The target is a DUF4404 domain-containing protein from Verrucomicrobiota.

Target sequence: MSDERIEKIKSAVEAADHIPAEKKAELLEILANLQPAIAKVAETHPEDAHSIGQSVEVSAHAAAGENKRPERVERAMRELKESVKKFEASHPDLAAFVNRYSTLLSALGI

Starting minibinder sequence: MDKKLQEIYNDLIKLEPHIRDDDSSILRLMRILVLFENNHPQYIDKFKSEIDDVEAAIDDRDPRRVFRALRNLLEKALAQ

Backbone model:
């Protein structure tokens, strides 16, 4: 996931008035951890890293939007978890961050 | 005039030659829909039928039908 794409996501999260400030901080922290974990996958599996980055981008933008369409978030999260599945053993940090991310989005009622 | 909507439309058109019969293409196309809804919430009720067509194509995992449904949605929104 490129620096430009992550910065756009962070800006969208920061601008989201419906997300409580505490949850914004947690979301921004998780996104900051996801970026380098995805970059590690890209060293050996660039297409998978790209797909994971797309799933994070779609889910984060869907979560930051005022029109809450939980089906959009749910589909993007399903694709994200599926894409990460084969990296659970080799990239346990990535799997852990994705689980934390999923839990946070569920807690937001998205 | 509506520069953000035009950018979203241009992003969709740029995707067309890269659409493949795979989940990556579906996800790229879903991004277009999400950005449209986030930037133009005033159009969600007005174009509910067109958005439902996009969703049906996504559910069927038919990327070219998703593209066509998105193009139709965005062209109608641009005509406002």
């Amino acid at each position: 996931m490129s620096d430009e794409r992550i910065e756009k996501i962070k800006s969208a999260v920061e601008a989201a008035d419906h997300i409580p400030a505490e949850k914004k901080a947690e979301l921004l922290e998780i996104l900051a951890n996801l970026q380098p974990a995805i970059a590690k996958v890209a060293e050996t599996h660039p297409e998978d890293a790209h797909s994971i980055g797309q799933s994070v981008e779609v889910s984060a933008h869907a979560a930051a939007g005022e029109n809450k369409r939980p089906e959009r978030v749910e589909r993007a999260m399903r694709e994200l978890k599926e894409s990460v599945k084969k990296f659970e053993a080799s990239h346990p940090d990535l799997a852990a961050f994705v689980n934390r991310y999923s839990t946070l989005l569920s807690a937001l009622g998205i | 005039m509506d520069k953000k909507l035009q950018e979203i439309y241009n992003d969709l058109i740029k995707l067309e030659p890269h659409i493949r019969d795979d989940d990556s293409s579906i996800l790229r196309l879903m991004r277009i829909l999400v950005l449209f809804e986030n930037n133009h919430p005033q159009y969600i009720d007005k174009f509910k039928s067109e958005i439902d067509d996009v969703e049906a194509a996504i559910d069927d995992r038919d990327p070219r039908r998703v593209f066509r449904a998105l193009r139709n949605l965005l062209e109608k929104a641009l005509a406002q």

Every structure and every change in binding described here comes from computation, and none has been measured.

Round 1 is N38->Y. In the starting design, our current lead, N38 sits on binder helix 2 and hydrogen-bonds to the backbone of target H61. Would you expect this substitution to destabilise the binder–target complex?

Result: Yes, the complex is predicted to be less stable. The variant cannot be placed reliably on the target, so its contacts are unknown. A bulky tyrosine probably cannot reproduce the backbone hydrogen bond of the short amide. N38 stays.

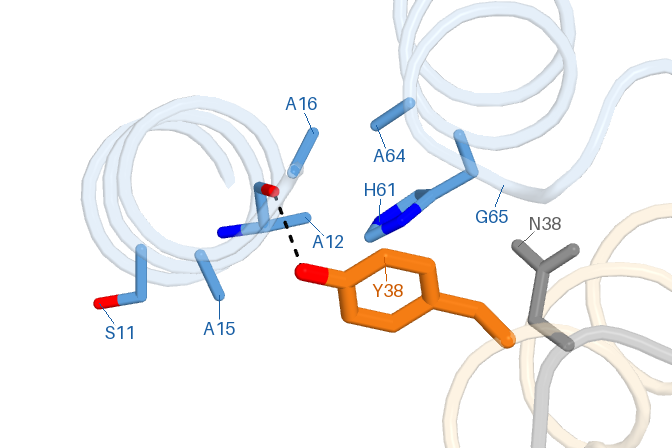
N38->Y near target H61, A64 and G65, with the old side chain in gray, the new one in orange and target residues in blue. Dashes in these pictures mark polar contacts in a single prediction; the text follows the consensus of the predictions, so the two can differ.

Round 2 turns to M30, also on binder helix 2, which rests against target R75. If M30->W were made, would you call the result a stronger or weaker binder?

Result: Weaker, by prediction, so M30 is kept. No dependable binding arrangement emerges. Flexible methionine can mould itself along an arginine side chain, whereas a rigid indole may not fit the space.

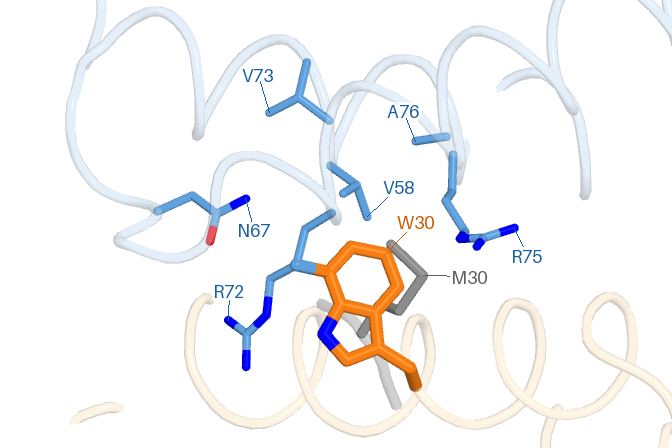
M30->W, with target V58, R72, R75 and A76 among the residues shown.

Round 3 moves to binder helix 4, where I58 also leans on target R75. Is the I58->Y variant worse at binding than the current lead?

Result: No, they are predicted to be comparable, and the lead keeps I58. The tyrosine still lies against R75, but the binder shifts. Binder D11 gains hydrogen bonds to target H50 and Q54, while binder K4 approaches the like charge of target R5. Binder D23 escapes the like charge of target E79, but binder R31 loses its salt bridge to target E57, and binder L33 leaves target R72. These gains and losses may roughly cancel.

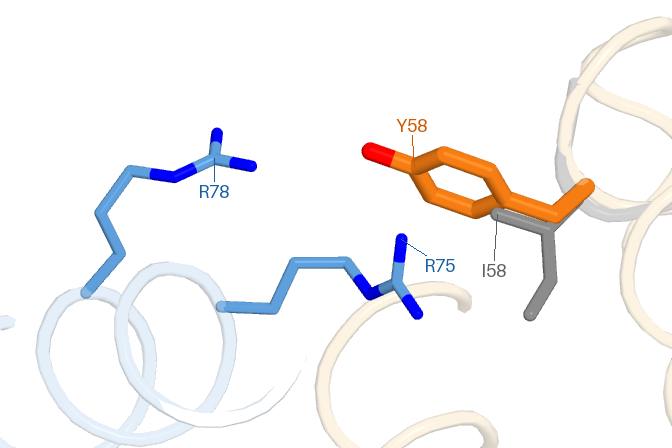
I58->Y beside target R75 and R78, with the old binder laid onto the new pose.

Round 4 combines L27->Q + R28->F + L33->Q on helix 2. Binder L27 touches target S55 and E79, binder R28 hydrogen-bonds to target H50, and binder L33 lies along target R72. Would you expect this set to destabilise the complex?

Result: Yes, the modelled complex is likely destabilised, and the set is dropped. There is no trustworthy structure to inspect. Making the leucines polar and removing a hydrogen-bond donor could each cost something, but their effects cannot be separated.

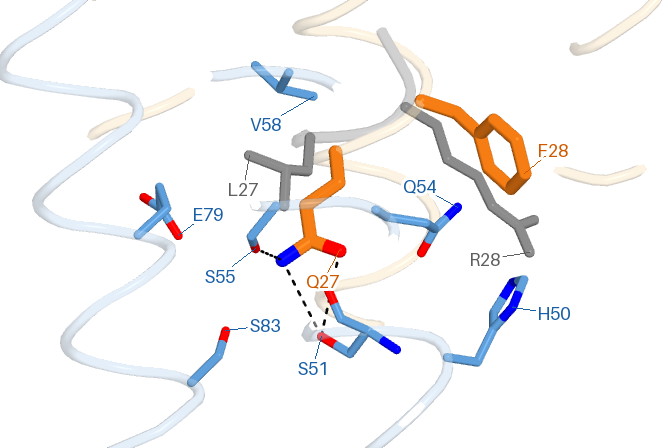
L27->Q and R28->F near target H50, Q54, S55 and E79.

Round 5 is L27->V + V34->R + R61->L. Binder L27 contacts target S55 and E79, and binder V34 nestles among target H61, A62 and R72. R61, in a binder loop, forms a salt bridge with target E79 but sits near the positive target residues R75 and R78. Would you call this variant a stronger or weaker binder?

Result: Weaker is the prediction, and the lead is unchanged. The variant finds no convincing placement. One suspect is the long, positive arginine introduced next to target R72, although the lost salt bridge or the shorter side chain at binder position 27 could also matter.

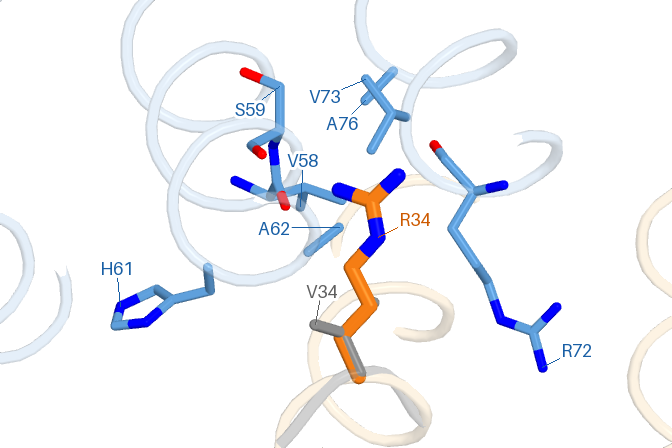
V34->R near target H61, A62 and R72, with the variant laid onto the earlier design's pose.

Round 6 returns to binder I58 and its contact with target R75. Is the I58->R variant worse at binding than the current lead?

Result: Yes, it is predicted to be worse, and I58 stays. Its position on the target is uncertain. Since tyrosine is tolerated here, size alone seems a less likely cause than placing a positive charge beside target R75.

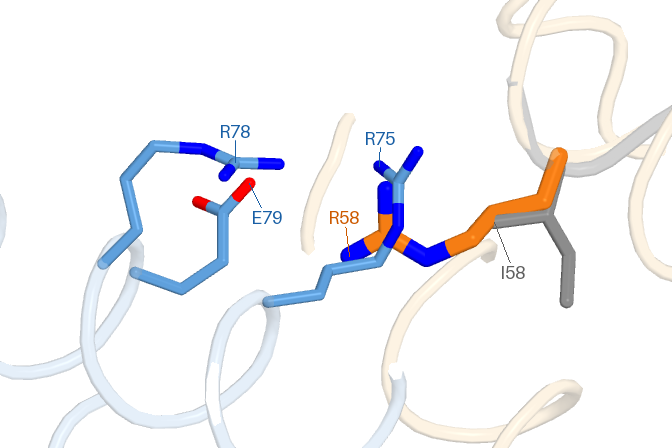
I58->R near target R75, R78 and E79, with the variant superimposed on the earlier design's pose.

Round 7 makes V34->Y alone, replacing the small binder side chain that meets target H61, A62 and R72. Would you expect it to destabilise the complex?

Result: Yes, the computed complex is less stable, so valine remains. The new contacts cannot be assigned with confidence. Plausibly the helix lies too close to the target here to leave room for an aromatic ring.

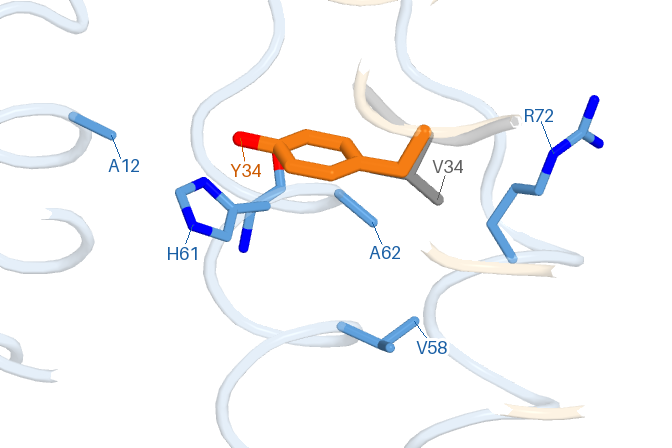
V34->Y among target V58, H61, A62 and R72, with the variant laid onto the earlier design's pose.

Round 8 is D23->L + L27->V + V34->A, all on helix 2. Binder D23 sits near the like charge of target E79, binder L27 touches target S55 and E79, and binder V34 meets target H61, A62 and R72. With these substitutions, would the binder be stronger or weaker?

Result: Weaker, as modelled, and none is carried forward. No clear bound structure appears. Trimming L27 and V34 may sacrifice more packing than is repaid by removing a repulsion, but no single substitution can be blamed.

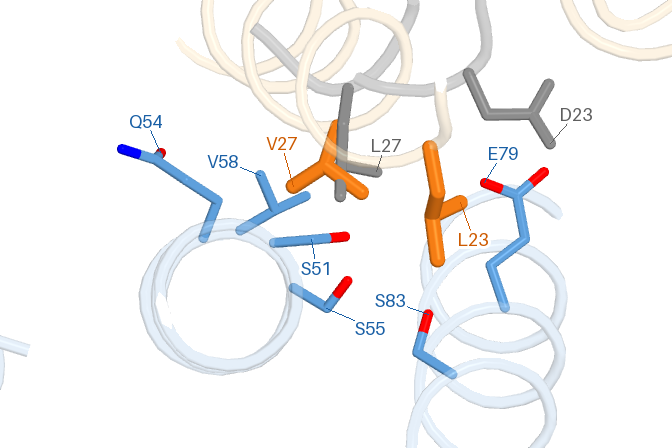
L27->V and D23->L near target S51, Q54, S55 and E79.

Round 9 concerns R31, in the middle of binder helix 2, which lies against target E57 and forms a salt bridge with it. Is the R31->L variant worse at binding than the current lead?

Result: No, it is predicted to be far better, and it becomes the current lead. L31 gives up the salt bridge but still touches target E57, and now reaches target V58 and H61 too. Binder E37 also gains a backbone hydrogen bond with target N67. The valine and the histidine ring offer a fairly nonpolar surface, and covering it with leucine is probably worth more than an ion pair that competes with water.

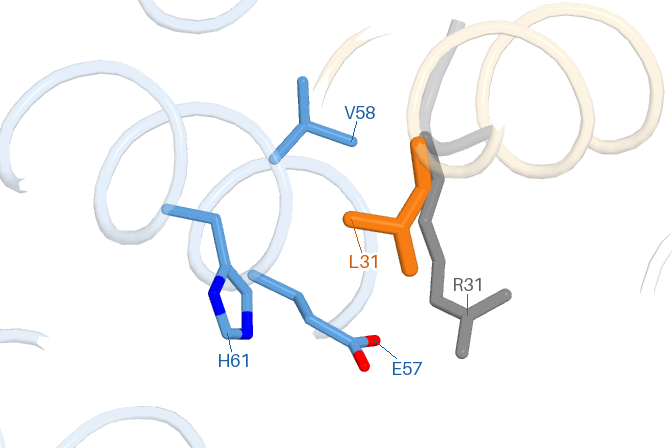
R31->L beside target E57, V58 and H61.

Round 10 is E37->H. In the lead carrying L31, binder E37 has that backbone hydrogen bond with target N67, plus salt bridges to target R69 and R72. Would you expect histidine here to destabilise the complex?

Result: Yes, a large loss of stability is predicted, and E37 is retained. H37 rests on target R72 and hydrogen-bonds to it, but the salt bridges and the bond to N67 are gone. Binder I44 also loses its packing against target N67, as does binder E55 against target R72. A mostly neutral histidine seems a poor substitute for a negative charge among these arginines.

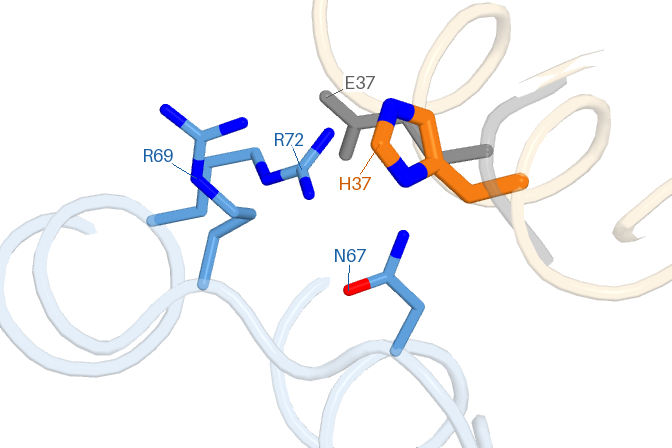
E37->H with target N67, R69 and R72.

Round 11 combines R28->I + L31->D + L33->R. Binder R28 hydrogen-bonds to target H50, binder L31 covers target E57, V58 and H61, and binder L33 touches target R72. Would you call the resulting binder stronger or weaker?

Result: Far weaker, according to the prediction, so the lead stands. The variant has no well-defined place on the target. Aspartate would bring a negative charge to the patch beside target E57, and arginine a positive one next to target R72. Either could hurt, as could the lost hydrogen bond.

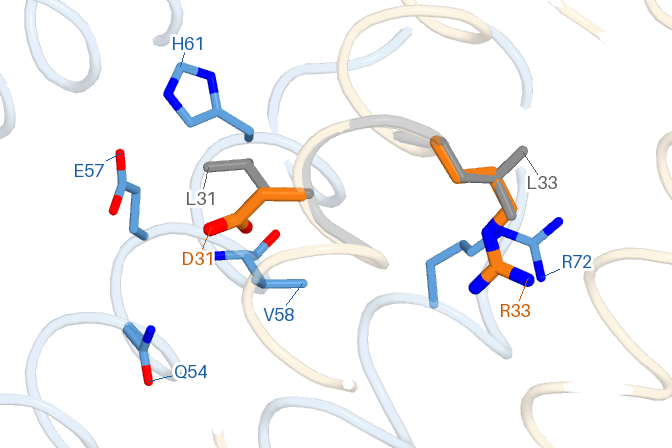
L31->D and L33->R near target E57, V58, H61 and R72, with the variant overlaid on the earlier design's pose.

Round 12 looks at V66, on binder helix 5, which makes no consistent contact with the target. Is the V66->I variant worse at binding than the current lead?

Result: No, its computed binding is better, and I66 joins L31 in the lead. The isoleucine has no lasting contact with the target either, though binder L27 now touches target S51. The extra methyl group might adjust packing within the binder, but the contacts do not really explain the gain.

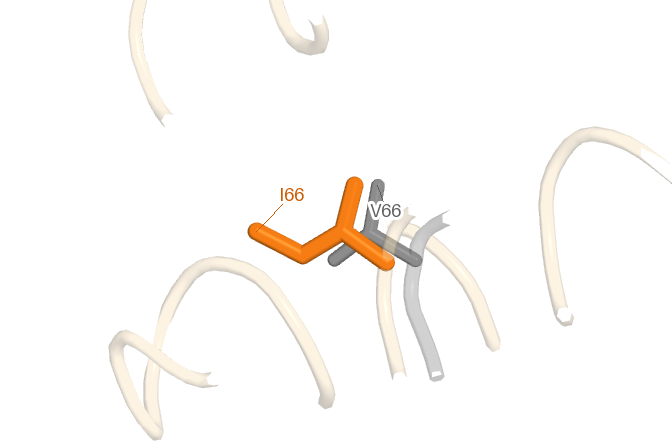
V66->I in the binder, with no target residue close enough to be drawn.

Round 13 is D23->L + R28->D + E55->D. In the current lead, binder D23 has no regular target partner, and binder R28 now pairs with target E57 while lying near the positive target R5. E55, on binder helix 4, rests against target R72 and forms salt bridges with target R69 and R72, but is close to the negative target E71. Would you expect this set to destabilise the complex?

Result: No, the complex is predicted to be stabilised, and all three substitutions enter the lead. L23 settles against target S51 and E79, D28 hydrogen-bonds to target Q54, and D55 forms salt bridges with target R72 and R75. Added packing and relief from like charges may both help, though the credit belongs to the set as a whole.

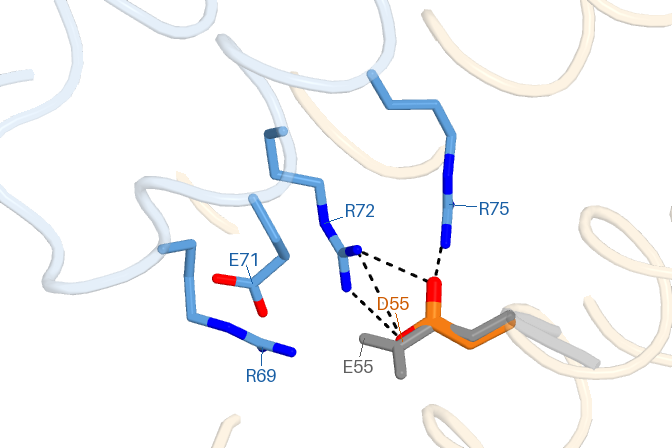
E55->D among target R69, E71, R72 and R75.

Round 14 takes binder L27, which now lies against target S51 and Q54. If L27->T were made, would you call the result a stronger or weaker binder?

Result: Much weaker in the prediction, so L27 stays. T27 still touches Q54 but no longer reaches S51, and binder S24 loses its hydrogen bonds to target Q54. The shorter, branched threonine probably fills the site poorly, unsettling that end of the helix.

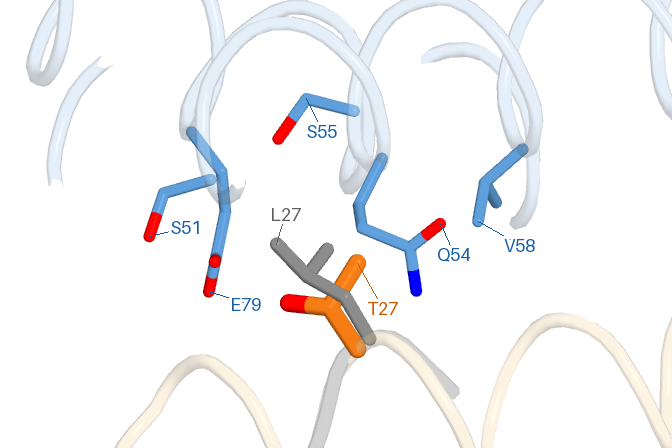
L27->T near target S51, Q54, S55, V58 and E79.

Round 15 changes L35, on binder helix 2, which touches target H61. Is the L35->D variant worse at binding than the current lead?

Result: No, their predicted binding is about the same, and the lead keeps L35. D35 makes no persistent contact with the target. The leucine's contact appears dispensable, perhaps because binder L31 and V34 already cover target H61.

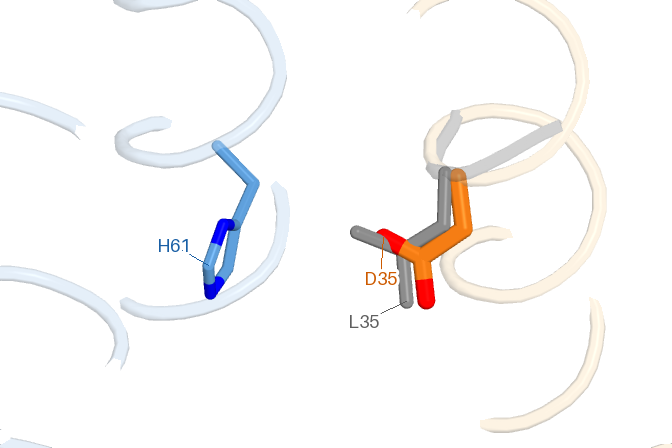
L35->D beside target H61.

Round 16 is L27->H, again replacing the binder leucine that meets target S51 and Q54. Would you expect it to destabilise the complex?

Result: Yes, the modelled complex is strongly destabilised, and the substitution is rejected. H27 keeps the contact with Q54 but loses S51. Binder S24 gains a hydrogen bond to target H50, while binder L23 comes away from target E79. Threonine and histidine differ in size yet both lose S51, suggesting that leucine's shape and nonpolar character matter here.

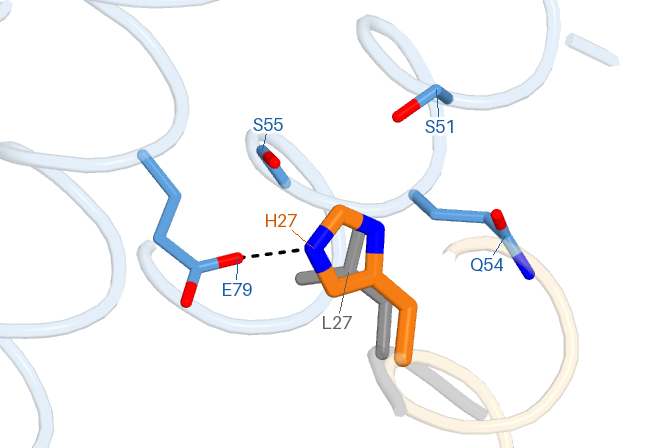
L27->H near target S51, Q54, S55 and E79.

The best design overall is the lead from round 13, which carries D23->L + R28->D + R31->L + E55->D + V66->I. Its interface is modelled with confidence, and it is predicted to bind far better than the starting design.

Its sequence: MDKKLQEIYNDLIKLEPHIRDDLSSILDLMLILVLFENNHPQYIDKFKSEIDDVDAAIDDRDPRRIFRALRNLLEKALAQ

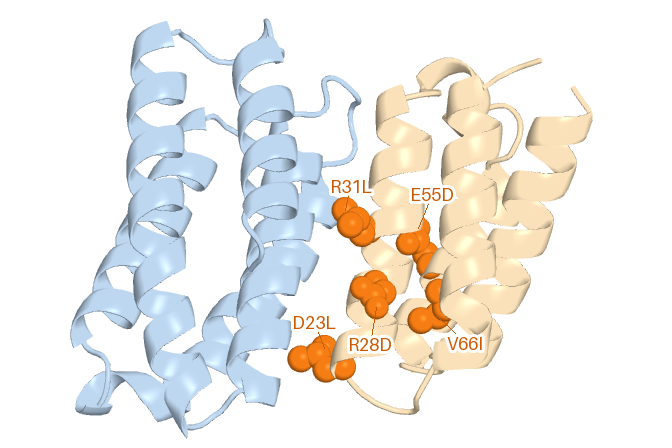
The whole final complex, with the target in pale blue, the binder in pale orange and the side chains that differ from the start as orange spheres.

So what does this target want from a binder? The predictions favour a stripe of nonpolar, non-aromatic side chains along binder helix 2. The clearest cases are leucine at 31, covering target E57, V58 and H61, and leucine at 27, against target S51 and Q54. Binder M30 and V34 are preferred to the large aromatics tried there. Binder L23 and L33 extend the stripe, though neither is tested alone, while L35 seems optional. Away from the interface, isoleucine is favoured over valine at binder position 66.

Around that stripe, the predictions favour acidic side chains facing the target's arginines: binder E37 against target R69 and R72, binder D55 against target R72 and R75, and binder D59 against target R75. Of these, only E37 is tested alone. Short polar residues supply hydrogen bonds, from binder N38 to target N67 and the H61 backbone, and from binder S24 and D28 to target Q54.

On the binder, the predictions disfavour bulky rings at 30, 34 and 38, polar replacements at 27, loss of the negative charge at 37, a charged residue at 31, and a positive charge at 58 beside target R75.